# Editing an antibody Fv against a YlxR domain protein

The surface covered by the starting antibody was largely nonpolar: a helix near the target's C-terminus, the loop leaving it, and a neighbouring strand and loop. Along one edge, another helix presented an arginine and a glutamate. The target was a YlxR domain-containing protein from the Terrabacteria group. None of the antibodies here was made or assayed, and both the structures and the effects on binding are predictions.

Target sequence: MEAPTIAQGVRPRRQPQRTCIACRAEQGKRELIRLVRTPEGRVRVDPSGKANGRGAYVHPNRECWEKALRGGTIKNALKITPAVDDIEALRAFGLALPAKEGDSV

Starting Fv: VH: QVQLVQSGAEVKKPGASVKVSCKASGYTFTNYFIHWVRQAPGQRLEWMGWIVPISGSTRYSQKFQDRVTITRDTSTTTAYMELSSLRSEDTAVYYCALQSFREPKLGLSIWGQGTMVTVSS VL: DIVMTQSPDSLAVSLGERATINCKSSQSLLYSDYGKNFLAWYQQKPGQPPNLLIYWASTRASGVPDRFSGSGSGTDFTLTISSLQAEDVAVYYCHQYYYFPFTFGGGTKVEIK

Structure prediction before any mutation:
């Protein structure tokens, strides 16, 4: 916390950087969607970005989500084999995303 | 059952801004993406932009990029669309719509009732 | 941007007869890895928001009557109302959700002859 409000209000801020586990490109955290391994061993999209557990980040486009769901990408990033129901939910989420940004104009 | 309730009609002068609200009830907003779509009288539907409620990430149609801001408040499950530097051609009904990624999976399955914005001098 | 072109702009059909609406996209909407077309159809009545009829080109949304059917793939799509009812008088729009920006057809107004 930058508890002193006035003195800290003018300092420059940089977004923390994270790497997309699918394409390995860096982006600010706000540009990526966080997946979390919960303490209970589940894998899900983290709506708050603050959920307890090990995190991984993926671009909000269909191609990156497909890549993330292939092979051991999520397993390696989160150090867990996701439950079948969790994979299904992540796939549904990814299908709702648009095609990769460079293809839109 | 999800419902979207939008704020009421607005009359604005050219150069002003408008901010339309869209309150979702019935579900957490982590089950869907929120889109804004407008329709001028007698015209086709026109997509303005999108917000991912989880991250607050947005994408805007290039036509509106300079003038539109889409935000959300997670504690009230409400999305907002603000359009600045209004012109008469911005007179339209503005809709929020949900893209569910559960069931039904795709398409804009739930729509707000629409907000008429009239821009006149 | 993916351009969506509907035809006809309007059509008049007798009650109980078939109405056919065409939609063409400037790019394929078929996502080959999933085998689905990212194409939807909406019905819009005066003073109302659009109502989703069909998604993935051919899947009826919940509660949509059987007389509505969608077909086609790639770039050419069709909405068919097999037996027009009075409550089907509306404007119909096709919609691609493959790329941003999402784009809609120009609409087809269906009237009773």
């Amino acid at each position: 916390m930058e508890a002193p409000t006035i003195a800290q209000g003018v300092r420059p801020r940089r977004q923390p950087q994270r790497t997309c586990i699918a394409c390995r490109a860096e982006q600010g955290k706000r540009e990526l969607i966080r997946l979390v391994r919960t303490p209970e061993g589940r894998v899900r999209v983290d709506p708050s970005g603050k959920a307890n557990g090990r995190g991984a980040y993926v671009h909000p486009n269909r191609e990156c989500w497909e890549k993330a769901l292939r092979g051991g990408t999520i397993k390696n990033a989160l150090k867990i084999t996701p439950a079948v129901d969790d994979i299904e939910a992540l796939r549904a989420f990814g299908l709702a995303l648009p095609a990769k940004e460079g293809d839109s104009v | 059952q999800v419902q979207l309730v939008q704020s009421g009609a607005e009359v604005k002068k050219p150069g002003a801004s408008v901010k339309v609200s869209c309150k979702a009830s019935g579900y957490t907003f982590t089950n869907y993406f929120i889109h804004w779509v407008r329709q001028a009288p007698g015209q086709r539907l026109e997509w303005m932009g999108w917000i991912v409620p989880i991250s607050g990430s947005t994408r805007y149609s290039q036509k509106f990029q300079d003038r539109v801001t889409i935000t959300r408040d997670t504690s009230t499950t409400t999305a907002y669309m603000e359009l600045s530097s209004l012109r008469s051609e911005d007179t339209a009904v503005y809709y929020c719509a949900l893209q569910s990624f559960r069931e039904p999976k795709l398409g804009l399955s739930i729509w707000g009732q629409g907000t008429m914005v009239t821009v006149s001098s | 941007d993916i351009v969506m072109t509907q035809s006809p702009d309007s059509l008049a059909v007798s009650l109980g007869e078939r109405a056919t609406i065409n939609c063409k996209s400037s790019q394929s909407l078929l996502y080959s890895d999933y085998g689905k077309n990212f194409l939807a159809w909406y019905q819009q009545k005066p003073g109302q928001p659009p109502n989703l009829l069909i998604y993935w080109a051919s899947t009826r949304a919940s509660g949509v009557p059987d007389r509505f059917s969608g077909s086609g793939s790639g770039t050419d799509f069709t909405l068919t109302i097999s037996s027009l009812q009075a409550e089907d008088v509306a404007v119909y729009y096709c919609h691609q959700y493959y790329y941003f920006p999402f784009t809609f057809g120009g609409g087809t107004k269906v009237e009773i002859k």

Antibody residues carry H: or L: for the heavy or light chain, and target residues have no prefix. Numbering runs sequentially along each chain and follows no antibody scheme.

## Design 1: H:Ile54Asn + L:Tyr31Arg + L:Tyr98Leu

In the starting complex, H:Ile54 of CDR-H2 lay against Val45, Pro47 and Phe93. L:Tyr31 of CDR-L1 leaned on Arg62 and Glu66 and hydrogen-bonded to the latter, while L:Tyr98 of CDR-L3 used its backbone to bond with Arg62 and Ala99.

The variant was predicted to bind far more weakly than the start and was dropped. It could not be placed reliably on the target, so its contacts are unknown. Arginine might have suited Glu66, but it would also have brought positive charge close to Arg62. With two rings and a nonpolar contact changed together, no single edit could be blamed.

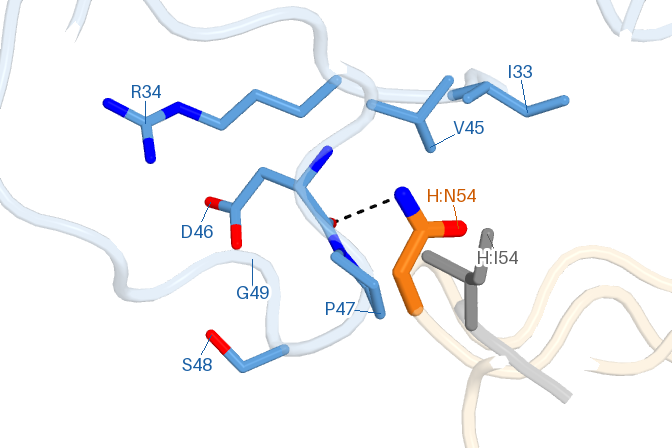
The H:Ile54Asn site near Val45, Asp46 and Pro47, with the old side chain in gray, the new one in orange and target residues in blue. The close-ups each come from a single predicted structure, whose polar contacts are dashed; the discussion ignores those that don't recur across predictions.

## Design 2: H:Gly56Asp + L:Asp33Glu + L:Tyr34Lys

H:Gly56 in CDR-H2 had no lasting contact with the target. In CDR-L1, L:Asp33 sat near the similarly charged Glu66, and L:Tyr34 rested on Leu95.

These edits were computed to be unfavorable, leaving the start as the best design so far. No dependable binding mode emerged. Glutamate kept a negative charge at a position facing Glu66, and lysine replaced the ring covering Leu95 with a flexible, charged chain. The aspartate may also have restricted a loop that needed glycine's freedom.

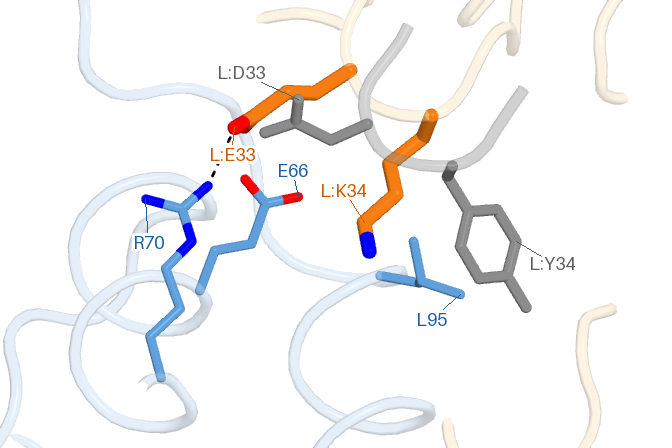
L:Tyr34Lys and L:Asp33Glu with Glu66, Arg70 and Leu95.

## Design 3: H:Ile54His + L:Phe38Tyr + L:Phe102Tyr

Here histidine replaced the isoleucine that met Val45, Pro47 and Phe93, and two phenylalanines each acquired a hydroxyl. L:Phe38 in CDR-L1 had lain against Arg62, whereas L:Phe102 in CDR-L3 had made no consistent contact.

The design was predicted to bind more tightly, and all three edits were carried forward. H:His54 settled along Pro47, Ser48 and Gly49, hydrogen-bonding to the backbone of Pro47 and Gly49. L:Tyr38 reached Leu95 as well as Arg62, and L:Tyr102 just grazed Ala96.

The antibody also shifted on the target. H:Leu106 left Leu95 and Ala96, while H:Pro104 met Ala96, L:Tyr34 met Arg91 and L:Trp56 met Leu95. A ring that can both pack and hydrogen-bond plausibly suited the loop's exposed backbone, though the gain belonged to the set as a whole.

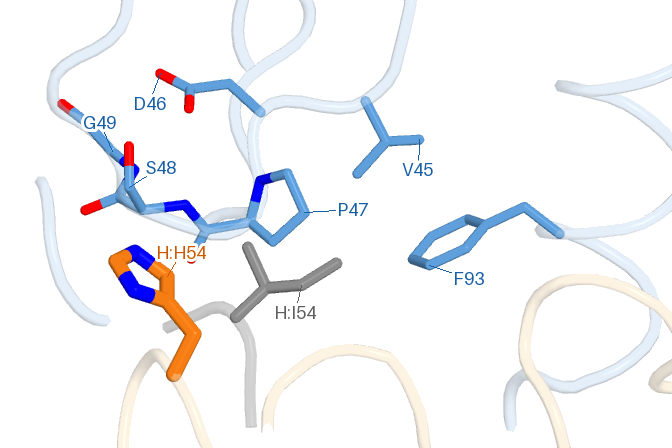
H:Ile54His beside the Val45 to Gly49 segment and Phe93.

## Design 4: H:Val52Ile + L:Phe100Glu

H:Val52 in CDR-H2 did not regularly touch the target. L:Phe100 in CDR-L3 held its ring against Pro98.

The pair was computed to be strongly unfavorable relative to design 3 and was discarded. The model gave no trustworthy arrangement of the complex. Proline packs well against an aromatic face and offers a carboxylate no partner, so the glutamate was the likelier cause, although neither edit was tried alone.

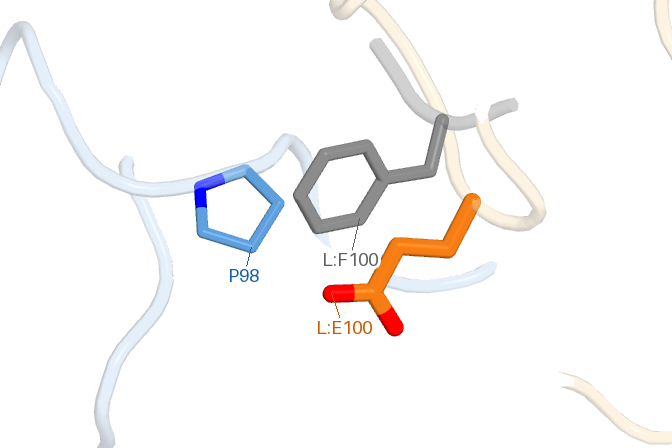
L:Phe100Glu next to Pro98.

## Design 5: L:Asp33Asn

This single edit replaced the carboxylate of L:Asp33, which lay near Glu66, with a neutral amide of similar size.

Predicted binding was essentially unchanged, and design 3 remained the best design so far. L:Asn33 did form a hydrogen bond with Glu66. Trading a repulsion for a bond looked attractive, but water may already have screened the two charges, leaving little to gain.

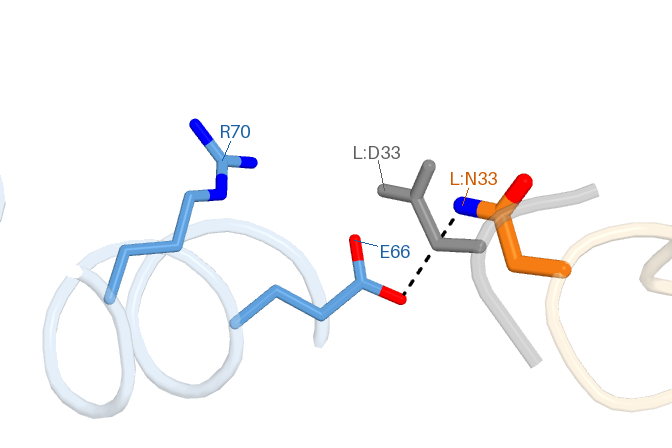
L:Asp33Asn with Glu66 and Arg70.

## Design 6: H:Val52Ile + L:Asp33Asn + L:Phe100Glu

The edits of the two preceding designs were combined on design 3. There, H:Val52 stood clear of the target, L:Asp33 faced Glu66 and L:Phe100 covered Pro98.

The combination was predicted to bind more weakly and was not kept. It did yield a defined, shifted complex, in which H:Ile52 touched the target's Ile33, L:Asn33 packed and bonded with Glu66, and L:Glu100 still lay on Pro98. H:Ser57 bonded to the Arg30 backbone and H:Leu106 returned to Leu95 and Ala96. Meanwhile H:His54 lost its Pro47 bond and Ser48 contact, and H:Pro104 left Ala96.

The setback was smaller than in design 4, which differed only in lacking the asparagine. That edit therefore seemed to help in this setting, without making up for the other two.

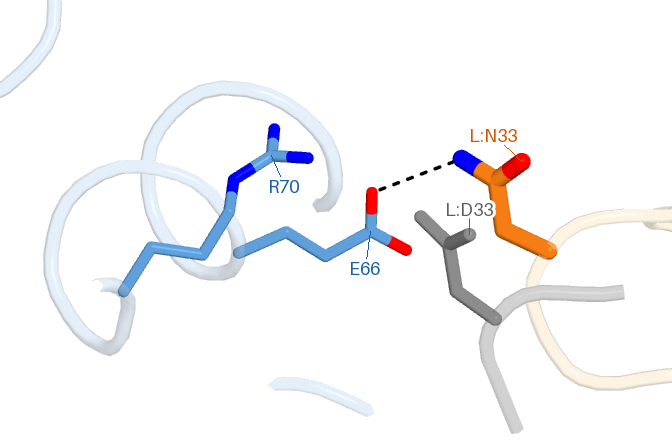
L:Asp33Asn in the triple variant, shown with Glu66 and Arg70.

## Design 7: H:Val52Ile + H:Ser57Asn + L:Phe100Glu

The same edits at H:Val52, away from the target, and L:Phe100, on Pro98, were now joined by one at H:Ser57. This CDR-H2 serine only brushed Pro60.

The result was computed to be highly unfavorable, so design 3 stood. No reliable complex was obtained. Because the shared pair had fared just as poorly without it, little could be learned about asparagine at H:57, except that it offered no rescue.

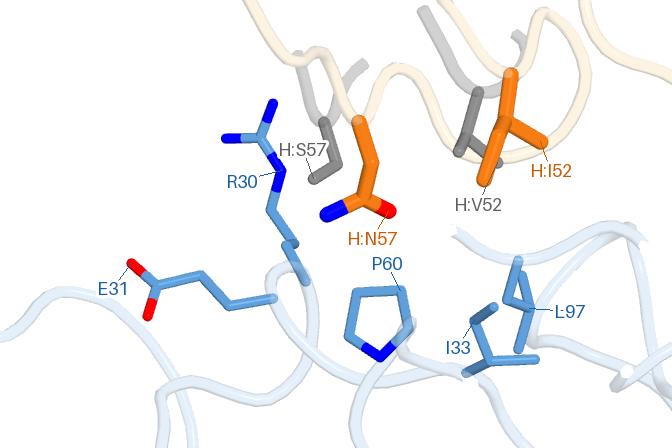
H:Ser57Asn and H:Val52Ile, laid onto the earlier design's pose, with Arg30, Glu31, Ile33, Pro60 and Leu97.

## Design 8: H:Ser57Leu + L:Tyr97Ile

Both old residues were marginal contacts in design 3: H:Ser57 skimmed Pro60, and L:Tyr97 in CDR-L3 skimmed Arg62.

Tighter binding was predicted, and this became the best design so far. H:Leu57 packed against Glu31 and Pro60, and nearby H:Arg59 formed a salt bridge with Glu31. L:Ile97 bonded to Arg62 through its backbone, and L:Tyr102 reached Pro98. The Pro47 bond and Ser48 contact of H:His54 disappeared, as did the contact between H:Pro104 and Ala96.

Leucine probably filled space that serine was too small to occupy. The bond at L:97 required no particular side chain, and the starting tyrosine had made it too, but the two edits were not separated.

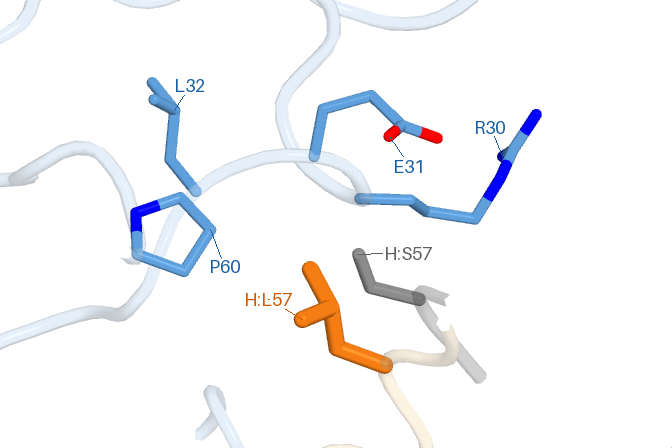
H:Ser57Leu with Arg30, Glu31, Leu32 and Pro60.

## Design 9: H:Phe101Arg + L:Phe100Asp + L:Tyr102Arg

Three aromatic residues gave way to charged ones. H:Phe101 in CDR-H3 had rested on Phe93, and L:Phe100 and L:Tyr102 had both lain against Pro98.

This variant was predicted to bind much more weakly than design 8 and was set aside. Its position on the target was uncertain. Burying charges against phenylalanine and proline would cost them their hydration with no opposite charge in return, a likely explanation for the combined loss.

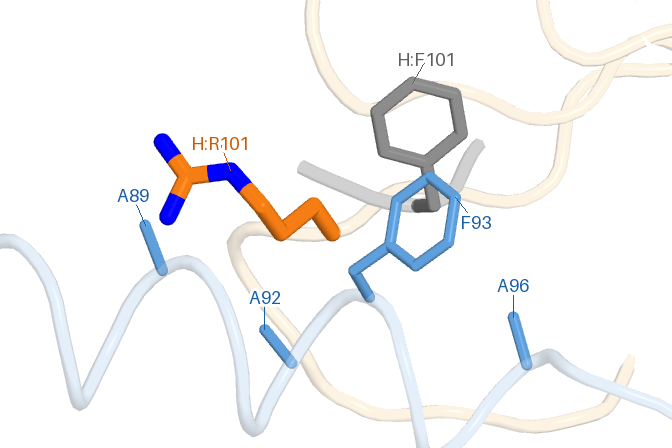
H:Phe101Arg with Ala89, Ala92, Phe93 and Ala96.

## Design 10: H:Trp50Ile + L:Tyr34Trp

H:Trp50 in CDR-H2 spanned Leu97 and Pro98, and L:Tyr34 sat on Leu95. One edit shrank a side chain and the other enlarged one.

Although both replacements were hydrophobic, they were computed to be very unfavorable together, and design 8 was retained. No convincing complex was found. Isoleucine may have left a gap where the broad indole had been, or the new tryptophan may have crowded Leu95.

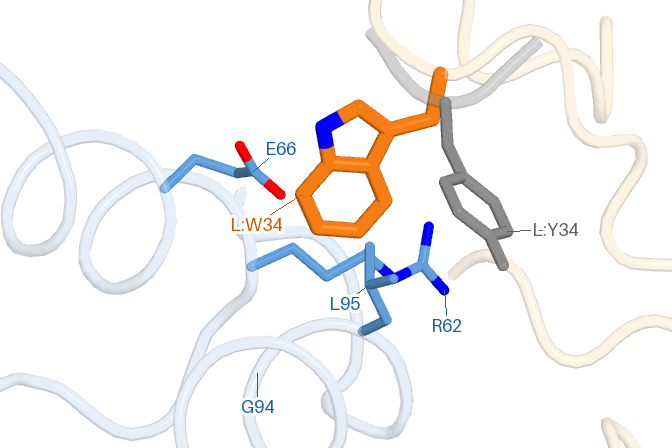
L:Tyr34Trp, laid onto the earlier design's pose, with Arg62, Glu66, Gly94 and Leu95.

## Design 11: H:Leu106Gly

H:Leu106 in CDR-H3 had touched Leu95 and Ala96 at the start, but in design 8 it had no persistent partner on the target.

Removing its side chain was computed to be favorable, and the glycine was carried forward. It made no steady contact either. The changes appeared elsewhere, with H:Pro104 packing on Ala92 and Leu95 and L:Tyr31 on Glu63. As this was a lone edit, the gain was its own, perhaps because less bulk or a freer backbone let CDR-H3 settle against the helix.

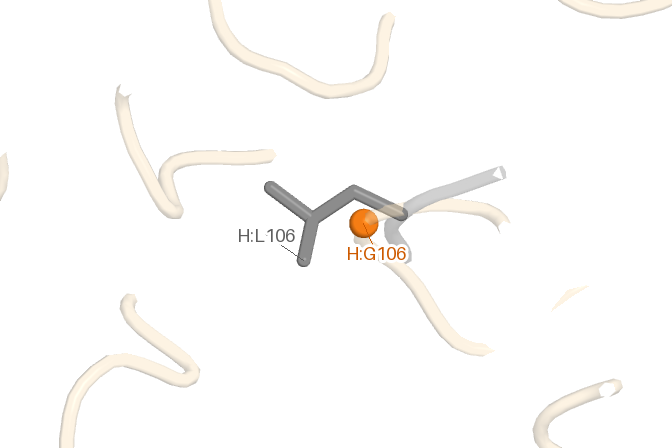
H:Leu106Gly, with no target residue near enough to be drawn.

## Design 12: H:Arg59Gly + L:Tyr38Gln

In design 11, H:Arg59 of CDR-H2 held the salt bridge to Glu31. L:Tyr38 lay against Arg62 and hydrogen-bonded to the Leu95 backbone.

Binding was predicted to be far weaker, and neither edit was adopted. The complex could not be modelled with confidence. Glycine could not supply the ion pair, and glutamine, though able to hydrogen-bond, lacked tyrosine's reach and flat face. Either loss could have mattered.

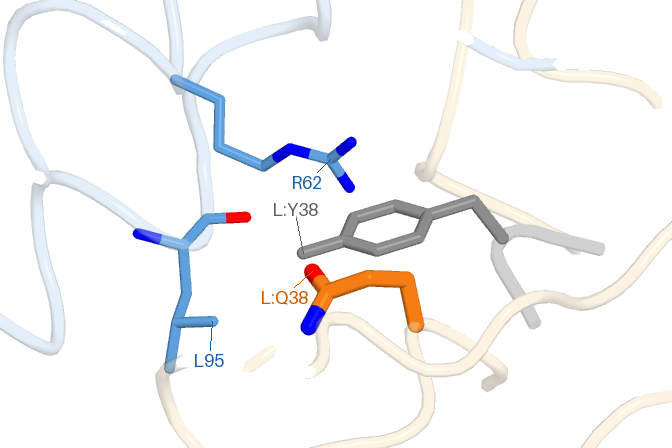
L:Tyr38Gln with Arg62 and Leu95.

## Design 13: H:Phe101Leu + L:Tyr102Gly

These edits replaced the ring of H:Phe101 on Phe93 with a branched chain and removed the ring of L:Tyr102 from Pro98.

They were computed to be strongly unfavorable, so design 11 stayed in place. No well-defined binding mode resulted. Unlike design 9, this variant added no charge, which suggested that aromatic shape or bulk mattered at one or both positions. L:Tyr102 may also have supported the pairing of the heavy and light chains.

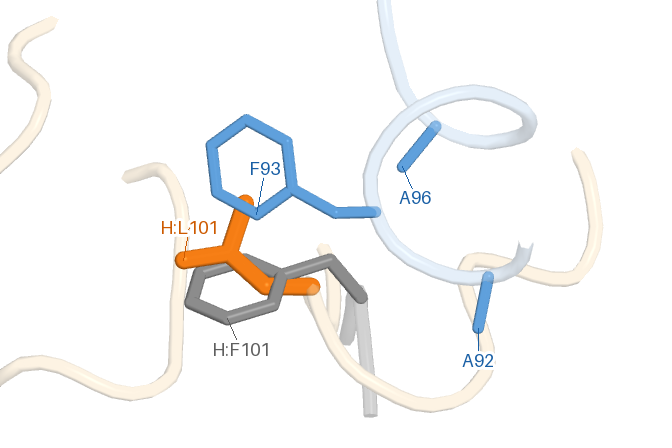
H:Phe101Leu, laid onto the earlier design's pose, with Ala92, Phe93 and Ala96.

## Design 14: L:Asp33Asn + L:Tyr34Phe

In the best design so far, L:Asp33 pressed against Glu66 despite their shared charge. Its neighbour L:Tyr34 touched Arg62, Glu66 and Leu95.

The double variant was predicted to bind more tightly, and both edits were kept. L:Asn33 stayed against Glu66 and hydrogen-bonded to it, while L:Phe34 contacted only Leu95. L:Tyr31 gained Leu95 and gave up Glu63, and H:Pro104 left Leu95.

The edits plausibly matched a polar amide to the glutamate and a plain ring to the leucine. Asparagine alone had made no difference in design 5, so the gain could have come from the phenylalanine, the pairing or the altered surroundings.

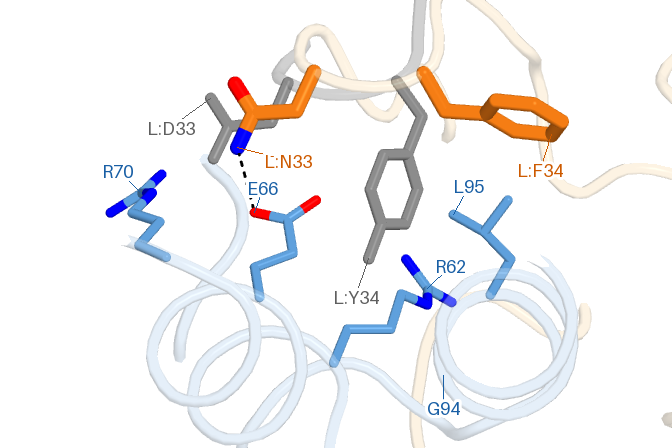
L:Tyr34Phe and L:Asp33Asn with Arg62, Glu66, Arg70, Gly94 and Leu95.

## Design 15: H:Glu103Asn + H:Pro104Ile + L:Ile97Tyr

In CDR-H3, H:Glu103 had no stable contact and H:Pro104 rested on Ala92. L:Ile97, whose backbone bonded to Arg62, was returned to the original tyrosine.

The set was computed to be favorable relative to design 14 and was adopted. H:Asn103 lightly touched Ala92, H:Ile104 packed on it, and L:Tyr97 only grazed Arg62. L:Tyr38 gained a hydrogen bond to Arg62, while L:Tyr102 left Pro98. Removing a charge and a rigid proline may have eased the fit of CDR-H3, but these modest contact changes did not clearly explain the gain.

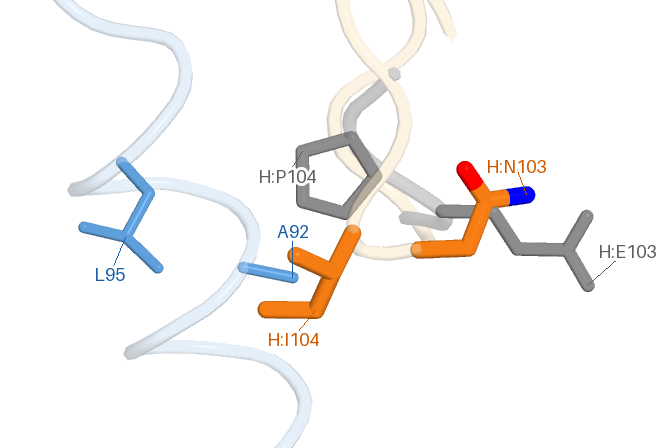
H:Pro104Ile and H:Glu103Asn with Ala92 and Leu95, the old binder laid onto the new pose.

## The resulting antibody

Design 15 was the best overall. It was predicted to bind far more tightly than the start, through a confidently modelled interface. Its heavy chain carried H:Ile54His + H:Ser57Leu + H:Glu103Asn + H:Pro104Ile + H:Leu106Gly, and its light chain L:Asp33Asn + L:Tyr34Phe + L:Phe38Tyr + L:Phe102Tyr.

Final Fv: VH: QVQLVQSGAEVKKPGASVKVSCKASGYTFTNYFIHWVRQAPGQRLEWMGWIVPHSGLTRYSQKFQDRVTITRDTSTTTAYMELSSLRSEDTAVYYCALQSFRNIKGGLSIWGQGTMVTVSS VL: DIVMTQSPDSLAVSLGERATINCKSSQSLLYSNFGKNYLAWYQQKPGQPPNLLIYWASTRASGVPDRFSGSGSGTDFTLTISSLQAEDVAVYYCHQYYYFPYTFGGGTKVEIK

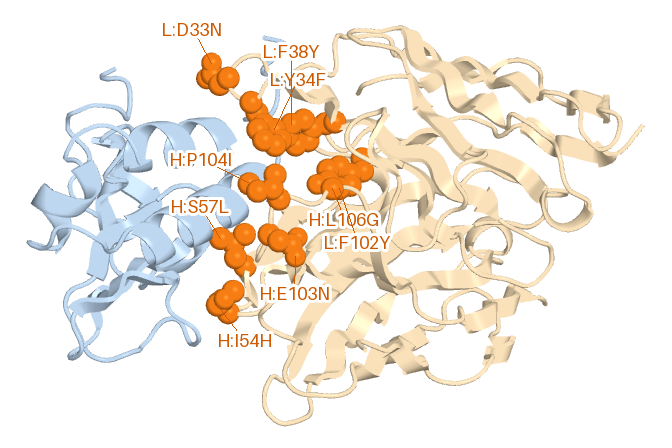
The whole final complex, with the target in pale blue, the antibody in pale orange and the side chains that differ from the start as orange spheres.

## What this target wants from a binder

The predictions favored aromatic cover over the nonpolar stretch from Phe93 to Pro98. H:Phe33 met Phe93, Ala96 and Leu97, H:Phe101 met Phe93, H:Trp50 met Leu97, L:Phe34 met Leu95, and L:Phe100 met Pro98. Backbone groups along this stretch took hydrogen bonds from H:Gln99, H:Phe101 and L:Tyr38, with L:Tyr98 bonding to Ala99 just beyond.

Around that core, the favored designs matched polar groups to the target's charges: H:Arg59 to Glu31, tyrosine at L:38 to Arg62, and L:Tyr31 and a neutral L:Asn33 to Glu66. They also placed histidine at H:54 along Val45 to Pro47, leucine at H:57 against Glu31, Leu32 and Pro60, and isoleucine at H:104 on Ala92. Most of these choices were tested only in groups. The one edit favorable on its own was glycine at H:106, which appeared to act indirectly.

The predictions argued against putting charges opposite Phe93, Leu95 or Pro98, shrinking the central aromatic residues, or removing the partners of Glu31 and Arg62 together. An added hydrogen bond did not by itself ensure a predicted gain, and the better designs kept the aromatic core while adjusting the fit around it.